Fitting a nanobody to a monooxygenase surface

A surface of small helical residues, exposed backbone and nonpolar side chains, with arginines among them, poses a mixed chemical problem: a binder has to cover the greasy parts without leaving buried polar groups unpaired. Such was the site on this target, an antibiotic biosynthesis monooxygenase from Actinomycetota.

The target sequence was: MHTVIVTLKAQPGKGQVIVDALAASLPDTRAYAGCKLVETYVDEDDPDTIILWEKWDERASQGTYMAWRGTQTPSPELAGALAAAPTFVHYTLKPGV

The starting nanobody was: QVQLVESGGGLVQAGGSLRLSCAASGFISNIFQAGWYRQAPGKEREFVAAIEVSVDMTYYADSVKGRFTISRDNAKNTVYLQMNSLKPEDTAVYYCAVLVLYSPSSGWLSTYWGQGTQVTVSS

In silico complex, binder last:
Amino acid sequence: MHTVIVTLKAQPGKGQVIVDALAASLPDTRAYAGCKLVETYVDEDDPDTIILWEKWDERASQGTYMAWRGTQTPSPELAGALAAAPTFVHYTLKPGV
Amino acid sequence: QVQLVESGGGLVQAGGSLRLSCAASGFISNIFQAGWYRQAPGKEREFVAAIEVSVDMTYYADSVKGRFTISRDNAKNTVYLQMNSLKPEDTAVYYCAVLVLYSPSSGWLSTYWGQGTQVTVSS
Repeated sequence: MHTVIVTLKAQPGKGQVIVDALAASLPDTRAYAGCKLVETYVDEDDPDTIILWEKWDERASQGTYMAWRGTQTPSPELAGALAAAPTFVHYTLKPGV
Repeated sequence: QVQLVESGGGLVQAGGSLRLSCAASGFISNIFQAGWYRQAPGKEREFVAAIEVSVDMTYYADSVKGRFTISRDNAKNTVYLQMNSLKPEDTAVYYCAVLVLYSPSSGWLSTYWGQGTQVTVSS
């Protein structure tokens, strides 16, 4: 089981546009081979900062998903609302901590 | 403006090998993956192989694992696909692609595509 945290920074006042665009696109993400969980969180102190908490069977599953996403039509709503490139951070679970 | 130019395609007998090259010109920032896709007549374009640029991790479609190898030469801005043990079902136009995470003009997960190079595998 592999964890990815994706951070999206919205342009000022456009956090909800990001959330709405994700609601439209994440069903395809959840259906992709090796995806086990995707949850969306909004920073309580900054509604223009959004994270995705993702669980995948392995890191390569997420990498292959991104390659597949590259063959799909991009979301113009998401692109128009972002302030910067999303960041992807990959984590190792530490059992017993 | 970014241009991607593929080379190395051709006709080969089943069991043979080819090496594809993709040279990039122009400036691309925020590259997430560089890779290869293919499209056979009457089919949708499908993923073949990619490199995640920041960590040099490679990804392969199940249909090509163990037969194809993707590699990169950063000094030459070139990506390679070594195709071994070729089968008739590998016949397709092969496209080089660069995936960027964000572009103001193209949006989220924007892809730059090459013109394609034909690979034909005869039985």

All structures and all verdicts on binding came from computed predictions, and none from measurement. Residues were numbered sequentially along each chain, not by an antibody scheme. Each mutant was made by editing the best nanobody so far, the incumbent, and was compared with it.

The first mutant combined F32L in CDR1 with T111V in CDR3. F32 had rested on target M66, and T111 had hydrogen-bonded to the backbone of target G70. Predicted binding was essentially unchanged, and the incumbent stayed. Both new residues kept their partners, V111 through packing alone, which suggested that this hydrogen bond was replaceable.

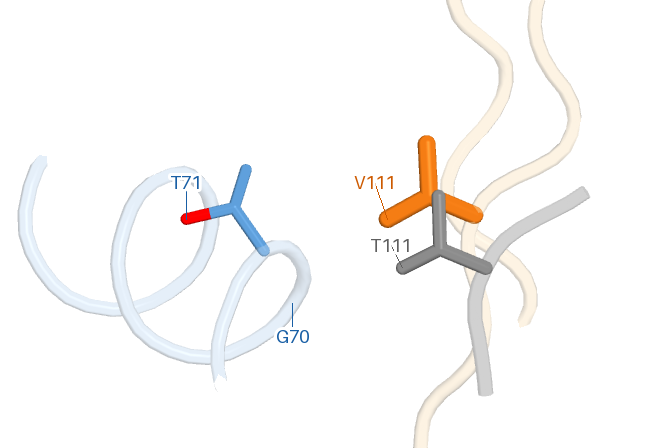
T111V beside target G70 and T71, with the old side chain gray, the new one orange and target residues blue. Each close-up shows one of several predicted models, with close polar atoms joined by dashes; the text follows the consensus of the predictions, so the two can differ.

V55Q in CDR2 came with W108Q in CDR3. V55 had only grazed target R59, whereas W108 had lain against target M66, L78, P86 and F88. The pair weakened predicted binding. Q55 still grazed R59, but Q108 left the nonpolar patch for target A79. Uncovering that patch was the likelier cost.

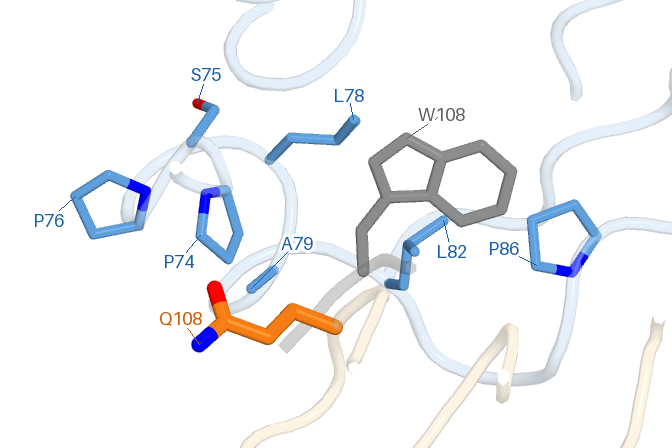
W108Q near target L78, A79, L82 and P86.

L99M and Y102I altered two CDR3 residues, the first in contact with target G70 and the second with target L82, A84 and A85. Predicted binding was weaker. M99 additionally reached target A67, while I102 merely brushed A85. Either the longer methionine or the branched isoleucine could have fitted poorly.

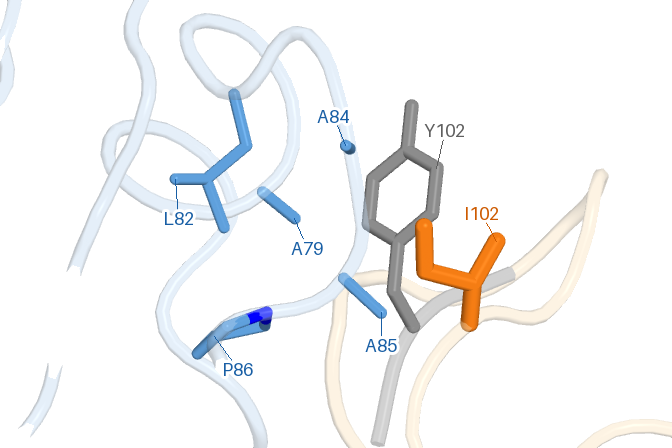
Y102I near target L82, A84 and A85.

Also in CDR3, G107A replaced a glycine that skimmed target A79, and L109N a leucine seated on target M66 and R69. This mutant was predicted to bind more weakly. A107 settled against A79, but N109 made only glancing contacts, so trading nonpolar cover of M66 for a polar amide was a plausible cause.

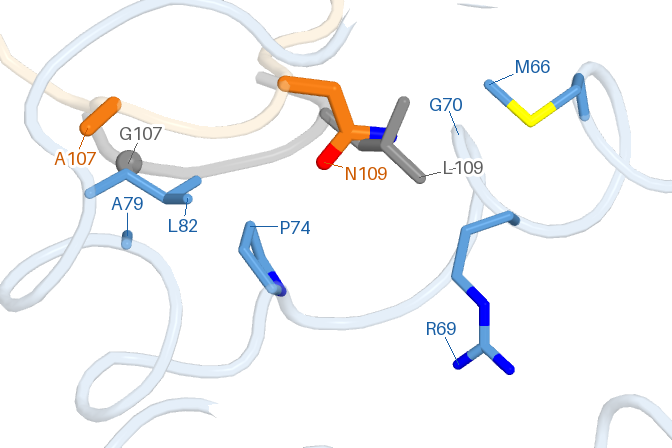
L109N and G107A with target M66, R69, G70 and A79.

Y59N in CDR2 was paired with G107L. Y59 had covered target A60 and G63, and G107 lay at the edge of target A79. Predicted binding became far weaker. The mutant could not be placed reliably on the target, leaving no contacts to interpret. Lost packing at binder position 59 or crowding at 107 might have been responsible.

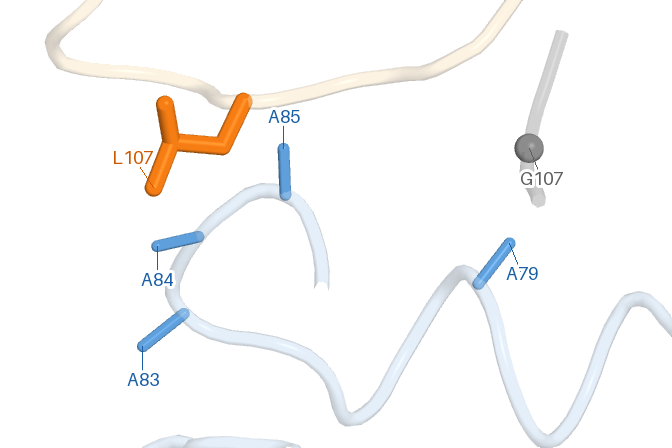
G107L, laid onto the incumbent's pose, near target A79, A83, A84 and A85.

L99M was tried again, this time with L101R in CDR3. L99 had touched target G70, and L101 had rested on target F88. Together the edits gave weaker predicted binding. R101 still met F88, while M99 moved onto target M66 and A67, and binder Y37 lost its hydrogen bond to the A67 backbone. Both mutants with L99M had placed methionine against A67, so crowding there was plausible, though the new charge could also have contributed.

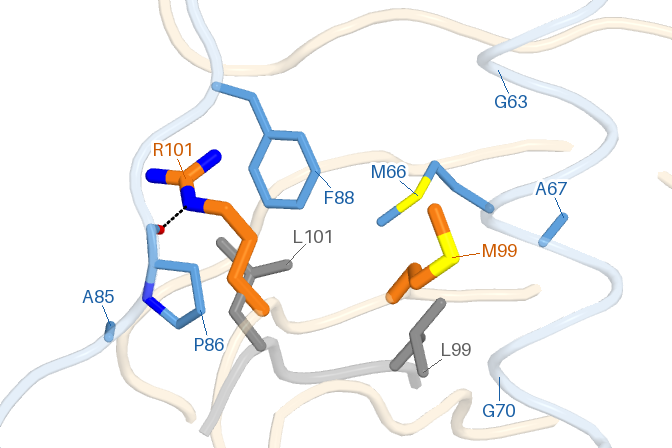
L99M and L101R with target M66, A67, G70 and F88.

Q33W and Y102F followed. Q33, in CDR1, had hydrogen-bonded to the backbone of target G63 and leaned on A67, while Y102 met target L82, A84 and A85. The result was much weaker predicted binding, with no dependable pose. A bulky indole against the helix seemed more disruptive than the loss of a hydroxyl, although the edits were not separated.

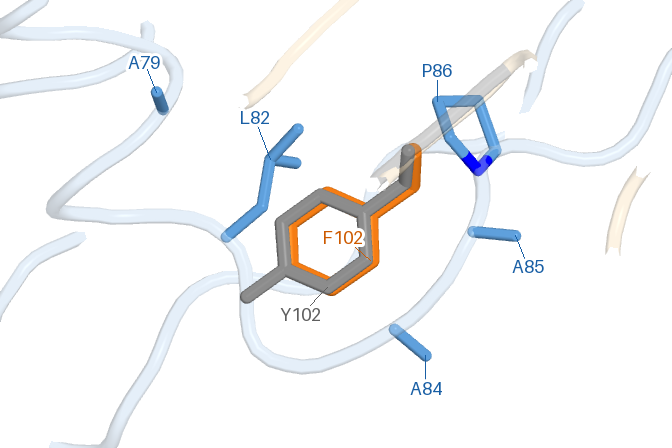
Y102F near target L82, A84 and A85.

Y59L and S106G changed the tyrosine lying over target A60 and G63 and a CDR3 serine that brushed target P74. Predicted binding grew stronger, and both edits entered the incumbent. L59 kept the tyrosine's partners, and G106 remained peripheral. Binder V55 now pressed on target R59, binder M57 on target A60, and binder W108 on target R69. The smaller leucine may have let CDR2 sit closer, or the glycine may have relaxed CDR3.

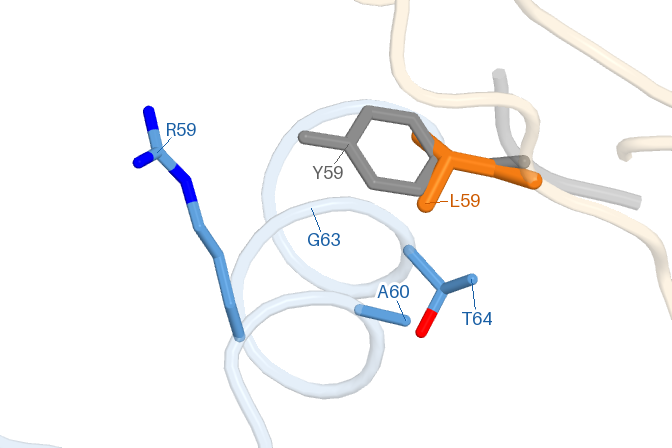
Y59L against target R59, A60, G63 and T64.

The next mutant carried E52S and T111S. E52, in CDR2, had formed a salt bridge with target R59, and T111 a hydrogen bond with the backbone of target G70. Binding was predicted to be far weaker. S111 preserved its bond, but S52 found no lasting partner, which pointed to the missing charge pair.

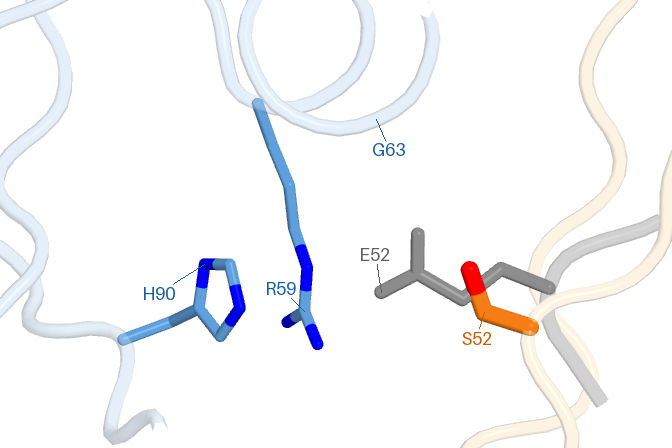
E52S near target R59, G63 and H90.

F32E and L109F edited two residues that both touched target M66, with L109 also meeting target R69. Weaker predicted binding followed. E32 held no stable contact, F109 added target G70, and the nanobody shifted, losing the hydrogen bonds from its Q33 and Y37 to the target backbone. A charge beside methionine or a larger ring against the helix could have displaced it.

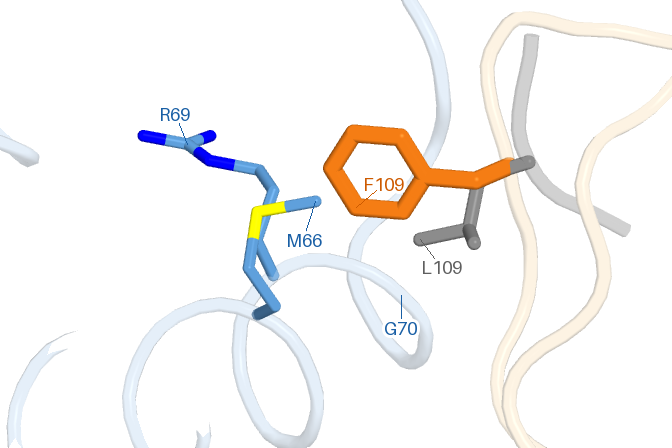
L109F beside target M66, R69 and G70.

E52S was then combined with Y102V. In the incumbent, E52 paired with target R59, and Y102 rested on target A84 and A85. Predicted binding weakened sharply. Neither new residue engaged the target consistently. Since both mutants containing E52S had suffered heavily, the lost salt bridge was the leading explanation.

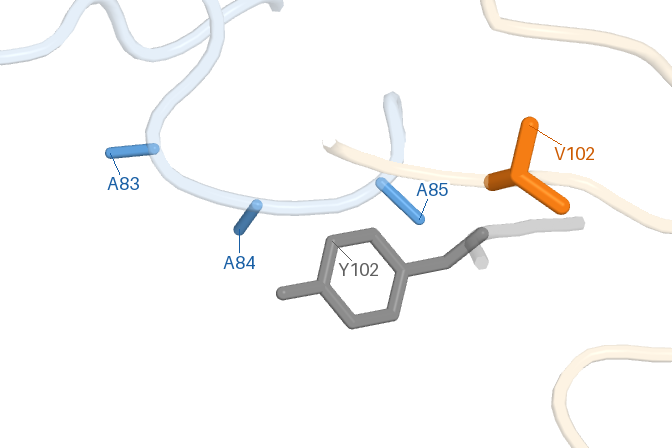
Y102V near target A83, A84 and A85.

Y102G and W108Y came together. Y102 had contacted target A84 and A85, while W108 spanned target M66, R69, L78, L82, P86 and F88. This mutant had stronger predicted binding and became the incumbent. G102 only skimmed the surface, and Y108 kept L78, P86 and F88 while reaching target L8. A smaller aromatic ring may have suited the patch, or glycine may have freed the loop to seat it. In this setting, a large side chain at binder position 102 was dispensable.

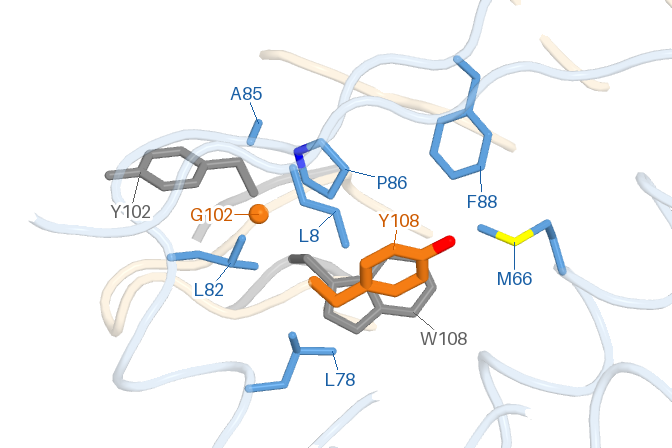
W108Y and Y102G with target L8, L78, A85, P86 and F88.

I28T in CDR1 and S110G in CDR3 changed residues that had no persistent contact with the target. Predicted binding strengthened, and both edits were carried forward. Neither replacement gained a partner, so the contacts did not explain the result; an effect on loop shape was possible.

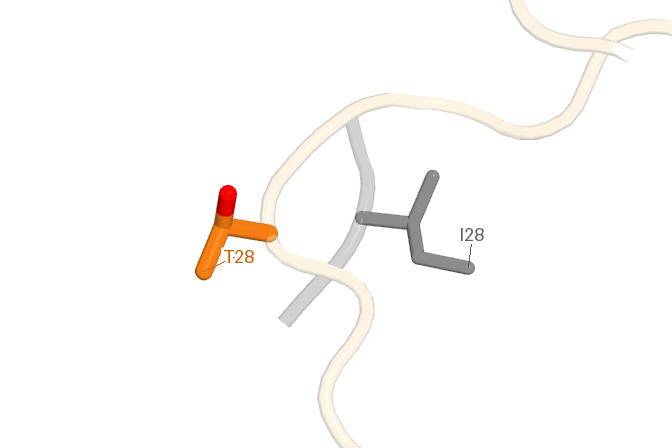
I28T, with no target residue near enough to be drawn.

G107E and Y108D placed acids where G107 had lightly touched target A79, L82 and P86, and where Y108 by then covered target L8, M66, L78, P86 and F88. Predicted binding was far weaker. Neither acid kept hold of the target, and binder L99 and L109 also lost packing. Carboxylates are costly to strip of water, and this nonpolar patch probably offered nothing in return.

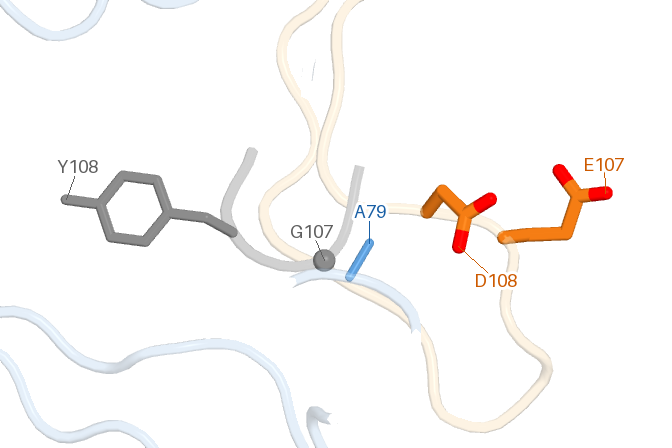
Y108D and G107E near target A79, with the old binder laid onto the new pose.

G102P accompanied L109F. G102 had grazed target A85 and P86, and L109 sat on target M66 and R69. The prediction was for weaker binding. P102 packed against A85 and F109 added target G70, but binder Y108 lost target L8. A stiffer loop or a bulkier neighbor may have nudged the tyrosine out of place.

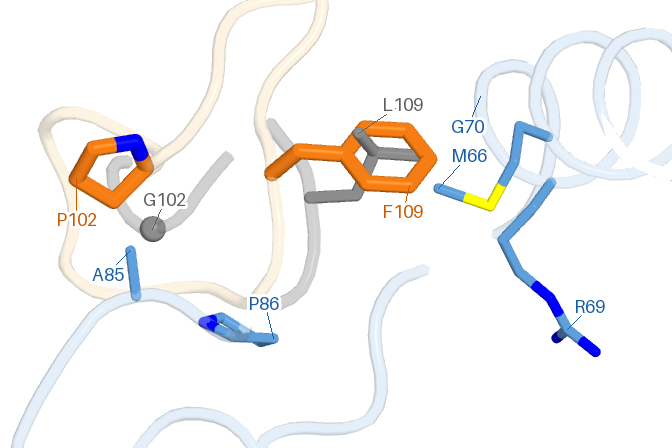
L109F and G102P with target M66, R69, G70, A85 and P86.

E52D and L109F shortened the acid paired with target R59 and enlarged the residue on target M66 and R69. Predicted binding came out much weaker. D52 retained the salt bridge, and F109 reached target G70 as binder L99 lost it, changes that hardly explained so large a drop. Because other mutants with L109F had lost less, the reach of glutamate may have mattered as well as its charge.

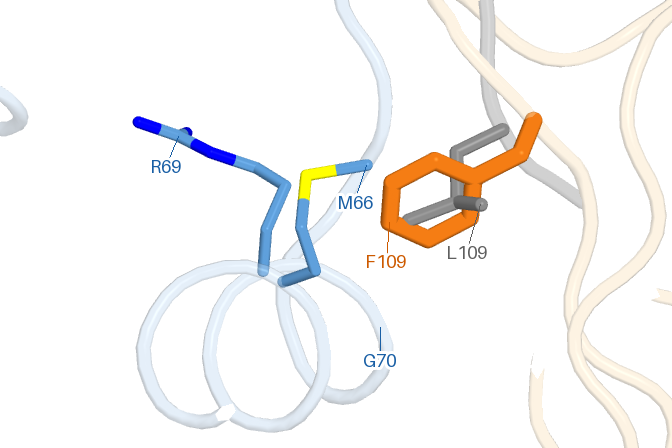
L109F against target M66, R69 and G70.

The best design carried I28T, Y59L, Y102G, S106G, W108Y and S110G. Its predicted binding was far stronger than that of the starting nanobody, and its interface was modelled with confidence.

Its sequence was: QVQLVESGGGLVQAGGSLRLSCAASGFTSNIFQAGWYRQAPGKEREFVAAIEVSVDMTLYADSVKGRFTISRDNAKNTVYLQMNSLKPEDTAVYYCAVLVLGSPSGGYLGTYWGQGTQVTVSS

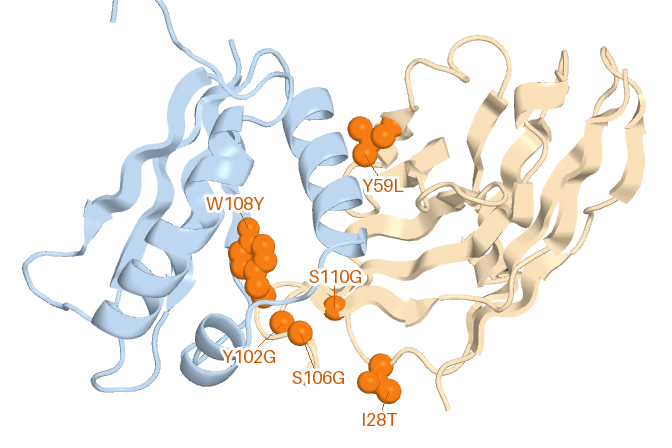
The whole final complex, with the target pale blue, the binder pale orange and side chains that differ from the start as orange spheres.

The predictions favored a binder with glutamate at 52 facing target R59, an aromatic residue at 108 on the patch of target L8, M66, L78, P86 and F88, and leucines at 59 and 109 against the helix. Binder Q33, Y37 and T111 supplied hydrogen bonds to the target backbone, though the last appeared replaceable. Binder F32, V55, M57, L99 and L101, with framework F47 and W113, completed the packing. Glycines at 102, 106 and 110 in CDR3 all belonged to favored mutants, but each arrived with a second edit and could not be credited alone.

With the same caution about paired edits, the predictions disfavored removing or shortening the acid at binder position 52, putting an acid at 32 or 108 or an amide at 59, 108 or 109, and replacing G107. Mutants with tryptophan at 33, methionine at 99, arginine at 101 or phenylalanine at 109 also fared poorly. What the predictions favored overall was one well-placed charge pair, an aromatic ring on the nonpolar patch, and nonpolar side chains of moderate size along the helix.